# Reshaping a minibinder for a Ruegeria CHAP domain

Our target is a CHAP domain-containing protein from Ruegeria.

Target sequence: MALQEVSKKRARGQRVWCVPYARDLSGIEIRGNAKDWWGRAQQVFERGKEPVVGAVMSFRATRGMPLGHVAVVSDILTNREVIVNHANWHRNKVSLKMGVKDVSKNNDWTLVRVESQPGRYGNPYPVNGFIYPAVDE

Starting binder: RLLTRLQKRLILDFMEKKGFSRDRVEAIMAKHGNDISKTLNELGDLVQAKAAESNDADLFQAFIDFEDEVYDQ

Nothing here is measured at the bench: every structure and every outcome is a computer prediction.

## The near end of helix 4

We begin with Gln61→Asp, on the binder's fourth helix, and predicted binding stays about the same. In the parent, our best design so far, Gln61 rests against the target's Gly32. Aspartate is shorter and negatively charged, but the model cannot place this variant with confidence, so we cannot say what it touches. We keep the parent.

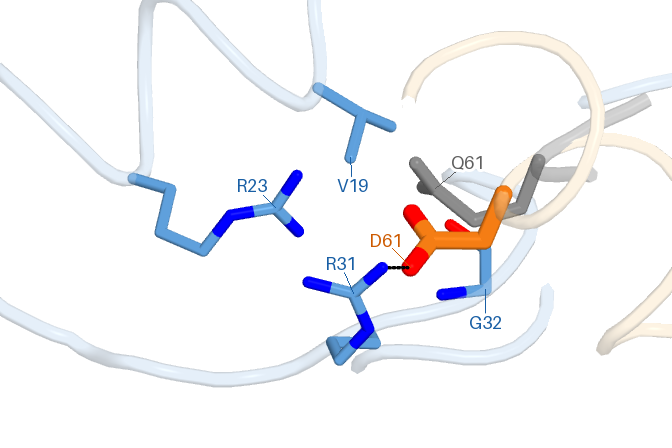
Gln61→Asp beside the target's Val19, Arg23, Arg31 and Gly32, with the old side chain in gray, the new one in orange and target residues in blue. Dashes in these pictures mark polar contacts in a single prediction; the discussion ignores those that don't recur across predictions.

Next comes Gln48→Lys + Phe60→Tyr, which is predicted to diminish binding. In the parent, Gln48 on helix 3 lies against the target's Leu67, while Phe60 on helix 4 touches both that leucine and Trp17. Again there is no reliable pose for the variant. A positive charge facing an arginine-rich target could be the trouble, as could a hydroxyl on a greasy patch, but these are guesses. We drop both mutations.

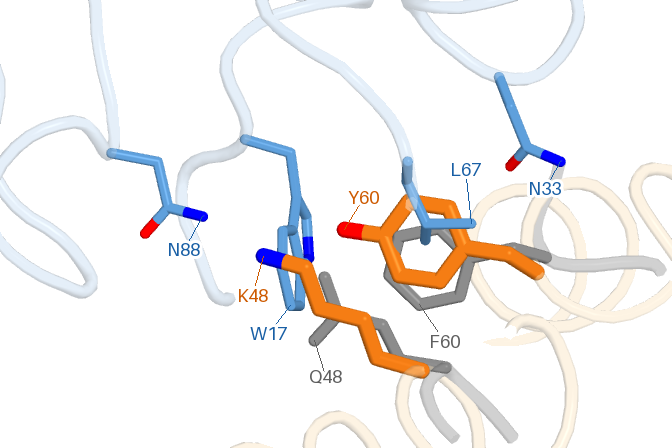
Gln48→Lys + Phe60→Tyr, with the target's Trp17, Asn33, Leu67 and Asn88.

Now take Phe60→Met on its own. The modelled interface improves greatly. Methionine meets the same target residues, Trp17 and Leu67, so look at what happens around it. The binder's Ile64 now reaches the target's Pro20, and its Asn41 forms a hydrogen bond with the target's Arg91. Binder Gln61 shifts its packing from the target's Gly32 to Arg31, while binder Glu67 comes off the target's Gln14. My reading is that a flexible hydrophobic chain fits this patch more easily than a rigid ring, letting the helices settle. This variant becomes the parent.

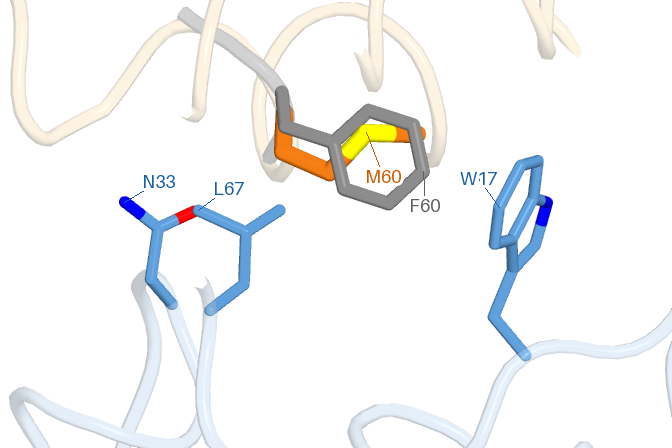
Phe60→Met, with the target's Trp17, Asn33 and Leu67.

With Gln61→Glu + Tyr71→Phe, both on helix 4, predicted binding is stronger. Gln61 in this parent hydrogen-bonds to the target's Arg23 and Gly32 backbone, and leans on Arg31. Glutamate keeps that arrangement and turns the Arg23 contact into a salt bridge. Further along, Phe71 covers the target's Arg12, Gly13 and Gln14 as tyrosine does, minus the hydrogen bond to the Gly13 backbone. The charge pair is an attractive explanation, though we cannot divide the credit. Both mutations go forward.

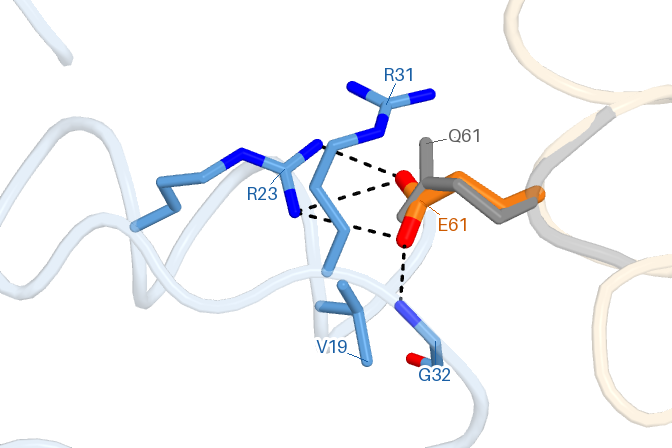
Gln61→Glu, with the target's Val19, Arg23, Arg31 and Gly32.

## Helix 3 and the target's Arg12–Trp17 stretch

What about Gly44→Asn, in helix 3? The modelled interface deteriorates. Glycine only grazes the target's Arg15 and Trp17, whereas asparagine presses on Arg15. Some contacts appear elsewhere, including a salt bridge from binder Glu61 to the target's Arg31. But the binder's Ile64, Glu67 and Phe71 lose their respective contacts with the target's Pro20, Trp17 and Gly13. The added side chain may be nudging helix 4 out of its seat, and we keep the glycine.

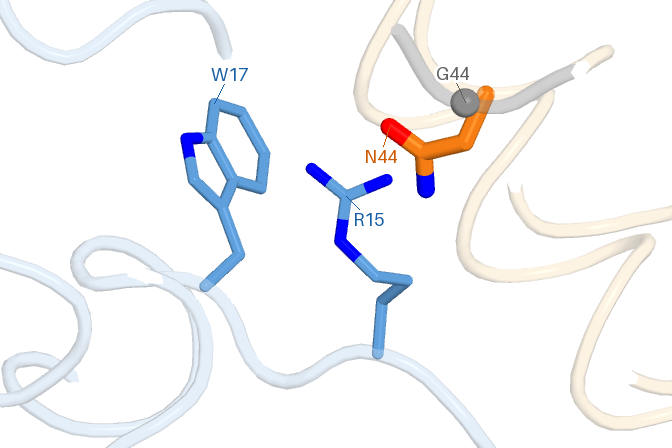
Gly44→Asn, with the target's Arg15 and Trp17.

Lys8→Ile + Ser37→Ala leaves predicted binding essentially unchanged. Binder position 8, in helix 1, has no lasting contact with the target either way. In helix 3, Ser37 touches the target's Gly13 and hydrogen-bonds to its backbone. Alanine keeps the touch without the bond, and binder Phe71 slips off that same glycine. These losses appear to cost little, but with nothing gained, the parent stays.

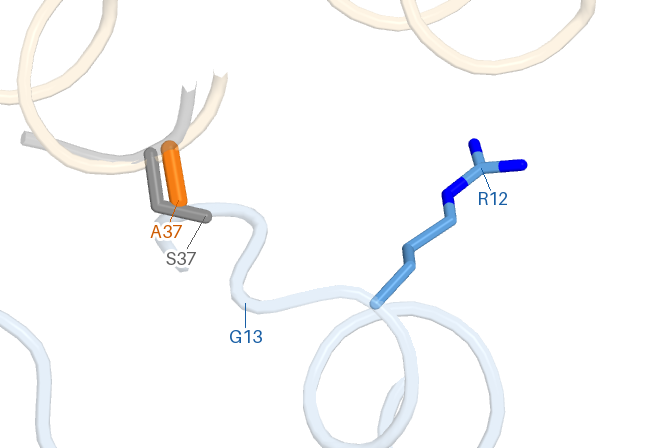
Ser37→Ala, with the target's Arg12 and Gly13.

## Charges and rings along the binding face

Consider Glu61→Trp + Phe71→Tyr. Predicted binding is much weaker. Tryptophan spreads across the target's Val19, Pro20, Arg23 and Arg31, but gives up the Arg23 salt bridge and the hydrogen bond to the Gly32 backbone. Tyr71 regains its bond to the target's Gly13 backbone, and binder Phe63 picks up the target's Trp17. So touching more of the target does not guarantee a better result. I suspect the lost polar contacts at position 61, although the pair cannot prove it. Neither mutation is kept.

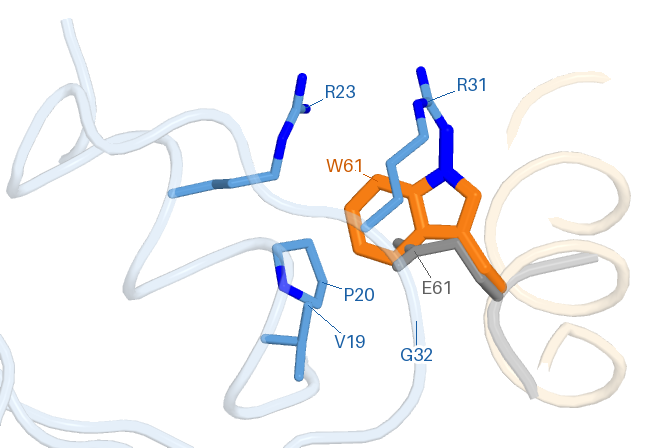
Glu61→Trp, with the target's Val19, Pro20, Arg23, Arg31 and Gly32.

For Asp45→Glu + Asp72→Ser, the modelled interface deteriorates sharply. On helix 3, Glu45 still forms salt bridges with the target's Arg15 and Arg91, but nearby binder Asn41 loses its backbone hydrogen bond to Arg15. At the tip of helix 4, Ser72 no longer holds the target at all, where aspartate pairs with Arg12. The missing charge could explain this, and so could the longer side chain at 45 disturbing its neighbours. Both aspartates stay.

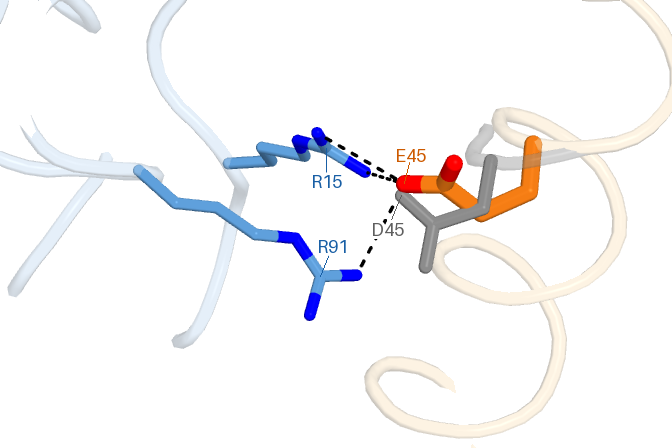
Asp45→Glu, with the target's Arg15 and Arg91.

Ser37→Tyr + Gln48→Phe puts two rings on helix 3 and is predicted to diminish binding considerably. Tyr37 lies against the target's Arg12 and Gly13, without serine's backbone hydrogen bond. Phe48 settles on the target's Leu67, which glutamine only brushes in this parent. Elsewhere, binder Ile64 moves from the target's Pro20 to Arg15, and binder Asn41 and Glu67 lose hydrogen bonds to the target's Arg15 and Trp17. Since alanine manages without the serine bond, added bulk is the likelier problem. We return to the parent.

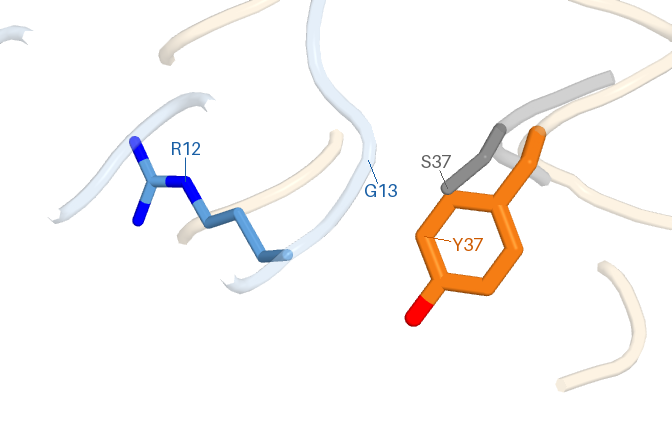
Ser37→Tyr, with the target's Arg12 and Gly13.

## The hydrophobic side chains of helix 4

With Ala57→Val + Phe71→Ile, predicted binding is weaker. Position 57, in the binder loop before helix 4, only skims the target near Asn33 and Arg40 with either residue. Ile71 still meets the target's Arg12 and Gln14 but misses Gly13. Binder Asp68 trades its salt bridge with the target's Arg12 for a backbone hydrogen bond, and binder Glu67 lets go of the target's Trp17. A flat ring may cover this loop better than a branched chain, though valine could share the blame. We keep neither.

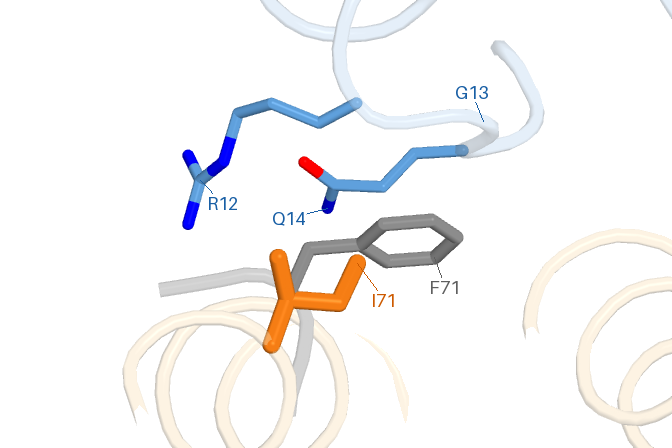
Phe71→Ile, with the target's Arg12, Gly13 and Gln14.

Then we have Met60→Gln + Glu67→Ile, and the modelled interface deteriorates. Gln60 still lies on the target's Trp17, but offers a polar amide in place of methionine's greasy end. Ile67 cannot make glutamate's hydrogen bond to that tryptophan and rests on the target's Gln14. The binder makes new contacts around the target's Ala11 to Gln14, yet its Asp68 loses the salt bridge to the target's Arg12. Both mutations alter how Trp17 is held, so either could be responsible. The parent stands.

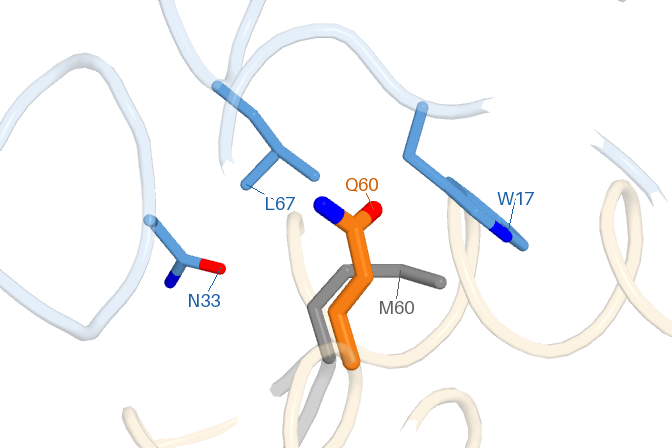
Met60→Gln, with the target's Trp17, Asn33 and Leu67.

Glu61→Leu + Ile64→Ala makes predicted binding far weaker. Leucine keeps the packing on the target's Arg31 but none of glutamate's polar contacts. Alanine hardly reaches the target's Trp17, where isoleucine covers both Trp17 and Pro20. The binder's Asp58 and Asp65 also lose their salt bridges to the target's Arg40 and Arg31. This whole stretch of helix seems to loosen when a charge and a hydrophobic support go together, and we discard the pair.

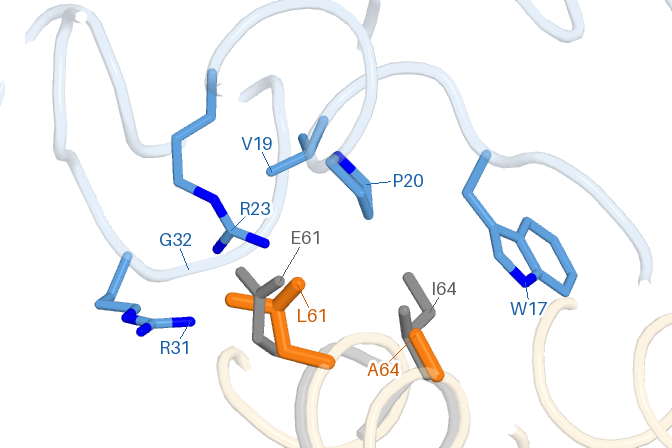
Glu61→Leu + Ile64→Ala, with the target's Trp17, Val19, Pro20, Arg23, Arg31 and Gly32.

## Polar contacts with the target's arginines and backbone

Try Asp58→Tyr + Glu61→Asp, and predicted binding holds about level. Tyr58 replaces a salt bridge to the target's Arg40 with a hydrogen bond, and packs against Arg31, Gly32 and Arg40. Asp61 forms salt bridges with the target's Arg23 and Arg31 while preserving the bond to the Gly32 backbone. The shorter acid appears able to do glutamate's job, although one mutation might be offsetting the other. We stay with the parent.

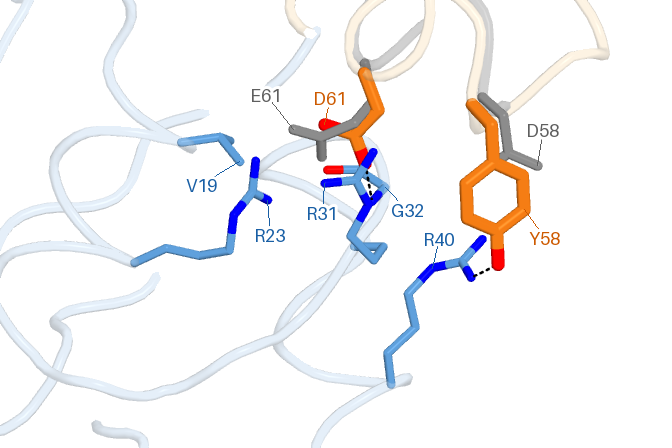
Asp58→Tyr + Glu61→Asp, with the target's Val19, Arg23, Arg31, Gly32 and Arg40.

Here is Ser37→Ala by itself, and the modelled interface is about as good as before. Alanine again touches the target's Gly13 without the hydrogen bond, while binder Asn41 gains packing on the target's Arg15. This time the mutation is isolated, so we can say the serine hydroxyl looks dispensable. Still, the parent keeps its serine.

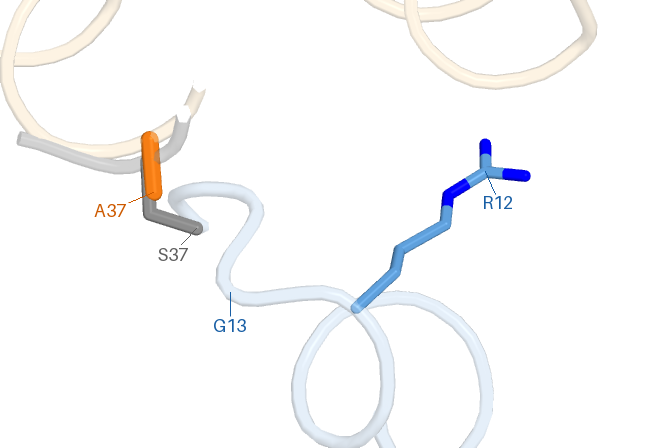
Ser37→Ala, with the target's Arg12 and Gly13.

Glu61→Tyr, also alone, is predicted to diminish binding greatly. Tyrosine lies on the target's Arg31 and Gly32, and there is a new backbone hydrogen bond with Asn33. Gone are the Arg23 salt bridge and the bond to the Gly32 backbone. Put this beside tryptophan and leucine, and the likely lesson is that packing at position 61 cannot replace a compact polar group engaging Arg23. Glutamate stays.

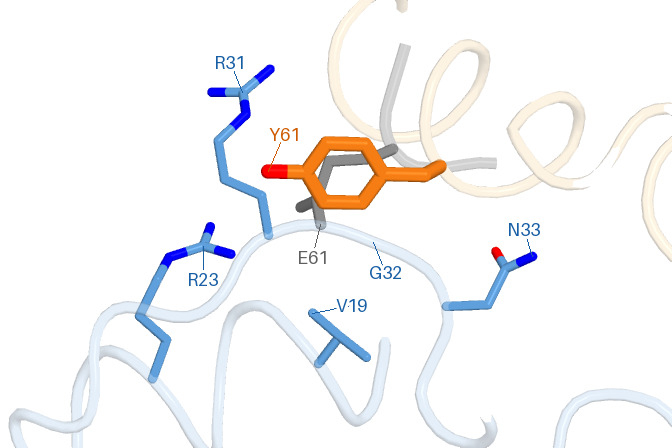
Glu61→Tyr, with the target's Val19, Arg23, Arg31, Gly32 and Asn33.

Arg24→Lys + Gln48→Glu is predicted to boost binding. Binder position 24, in helix 2, makes no stable target contact before or after. Glu48, much like the glutamine, only brushes the target's Arg15, Trp17 and Leu67. The contacts do not explain the gain. Extra negative charge near Arg15 may help at a distance, which would fit the decline with lysine there, but position 48 never changes alone. We keep both mutations.

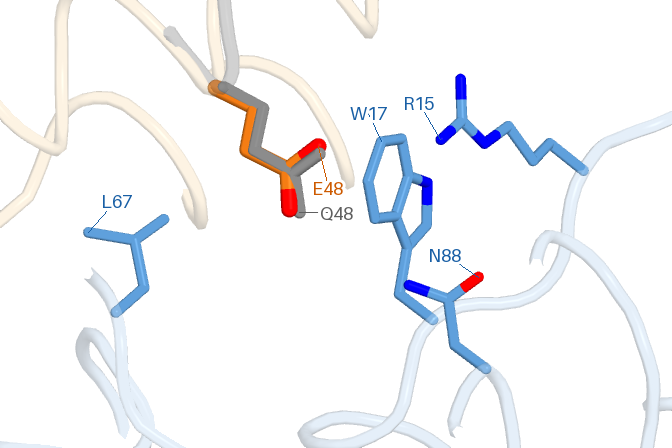
Gln48→Glu, with the target's Arg15, Trp17, Leu67 and Asn88.

## What this target wants

That variant is our best overall, carrying Arg24→Lys + Gln48→Glu + Phe60→Met + Gln61→Glu + Tyr71→Phe. Its interface is modelled with confidence, and its predicted binding is far stronger than the starting binder's.

Final binder: RLLTRLQKRLILDFMEKKGFSRDKVEAIMAKHGNDISKTLNELGDLVEAKAAESNDADLMEAFIDFEDEVFDQ

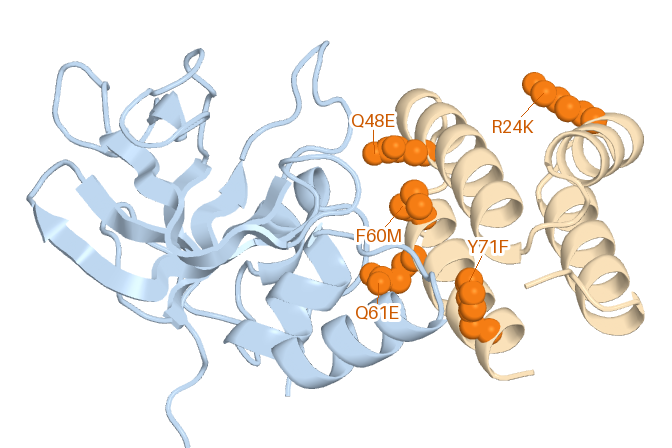
The final complex, with the target in pale blue, the binder in pale orange and side chains that differ from the start as orange spheres.

The predictions favor a binder that surrounds a small hydrophobic centre with acids. In that centre, binder Met60 meets the target's Trp17 and Leu67, and binder Ile64 meets Trp17 and Pro20. Flexible, nonpolar methionine at 60 is the clearest single gain. Binder Ala51 and Ala52 sit against the target's Leu67 and Pro66, and Phe71 lays a flat ring over the target's Arg12 to Gln14.

Around the centre, binder acids answer target arginines: Asp45 pairs with Arg15 and Arg91, Asp58 with Arg40, Glu61 with Arg23, Asp65 with Arg31, and Asp68 and Asp72 with Arg12. Binder Asn41 adds hydrogen bonds to the target's Arg15 and Arg91, and binder Glu67 bonds to Trp17. Position 61 does well with glutamate and seems to accept aspartate, while 48 may prefer an acid too.

On helix 3, the predictions favor staying small, with serine or alanine at 37 and glycine at 44. They argue against large hydrophobic or aromatic residues at 61. More tentatively, because the evidence comes from paired mutations, avoid rings at 37 and 48, a positive charge at 48, polar groups at 60, shrinking Ile64, and removing the acids at 67 and 72.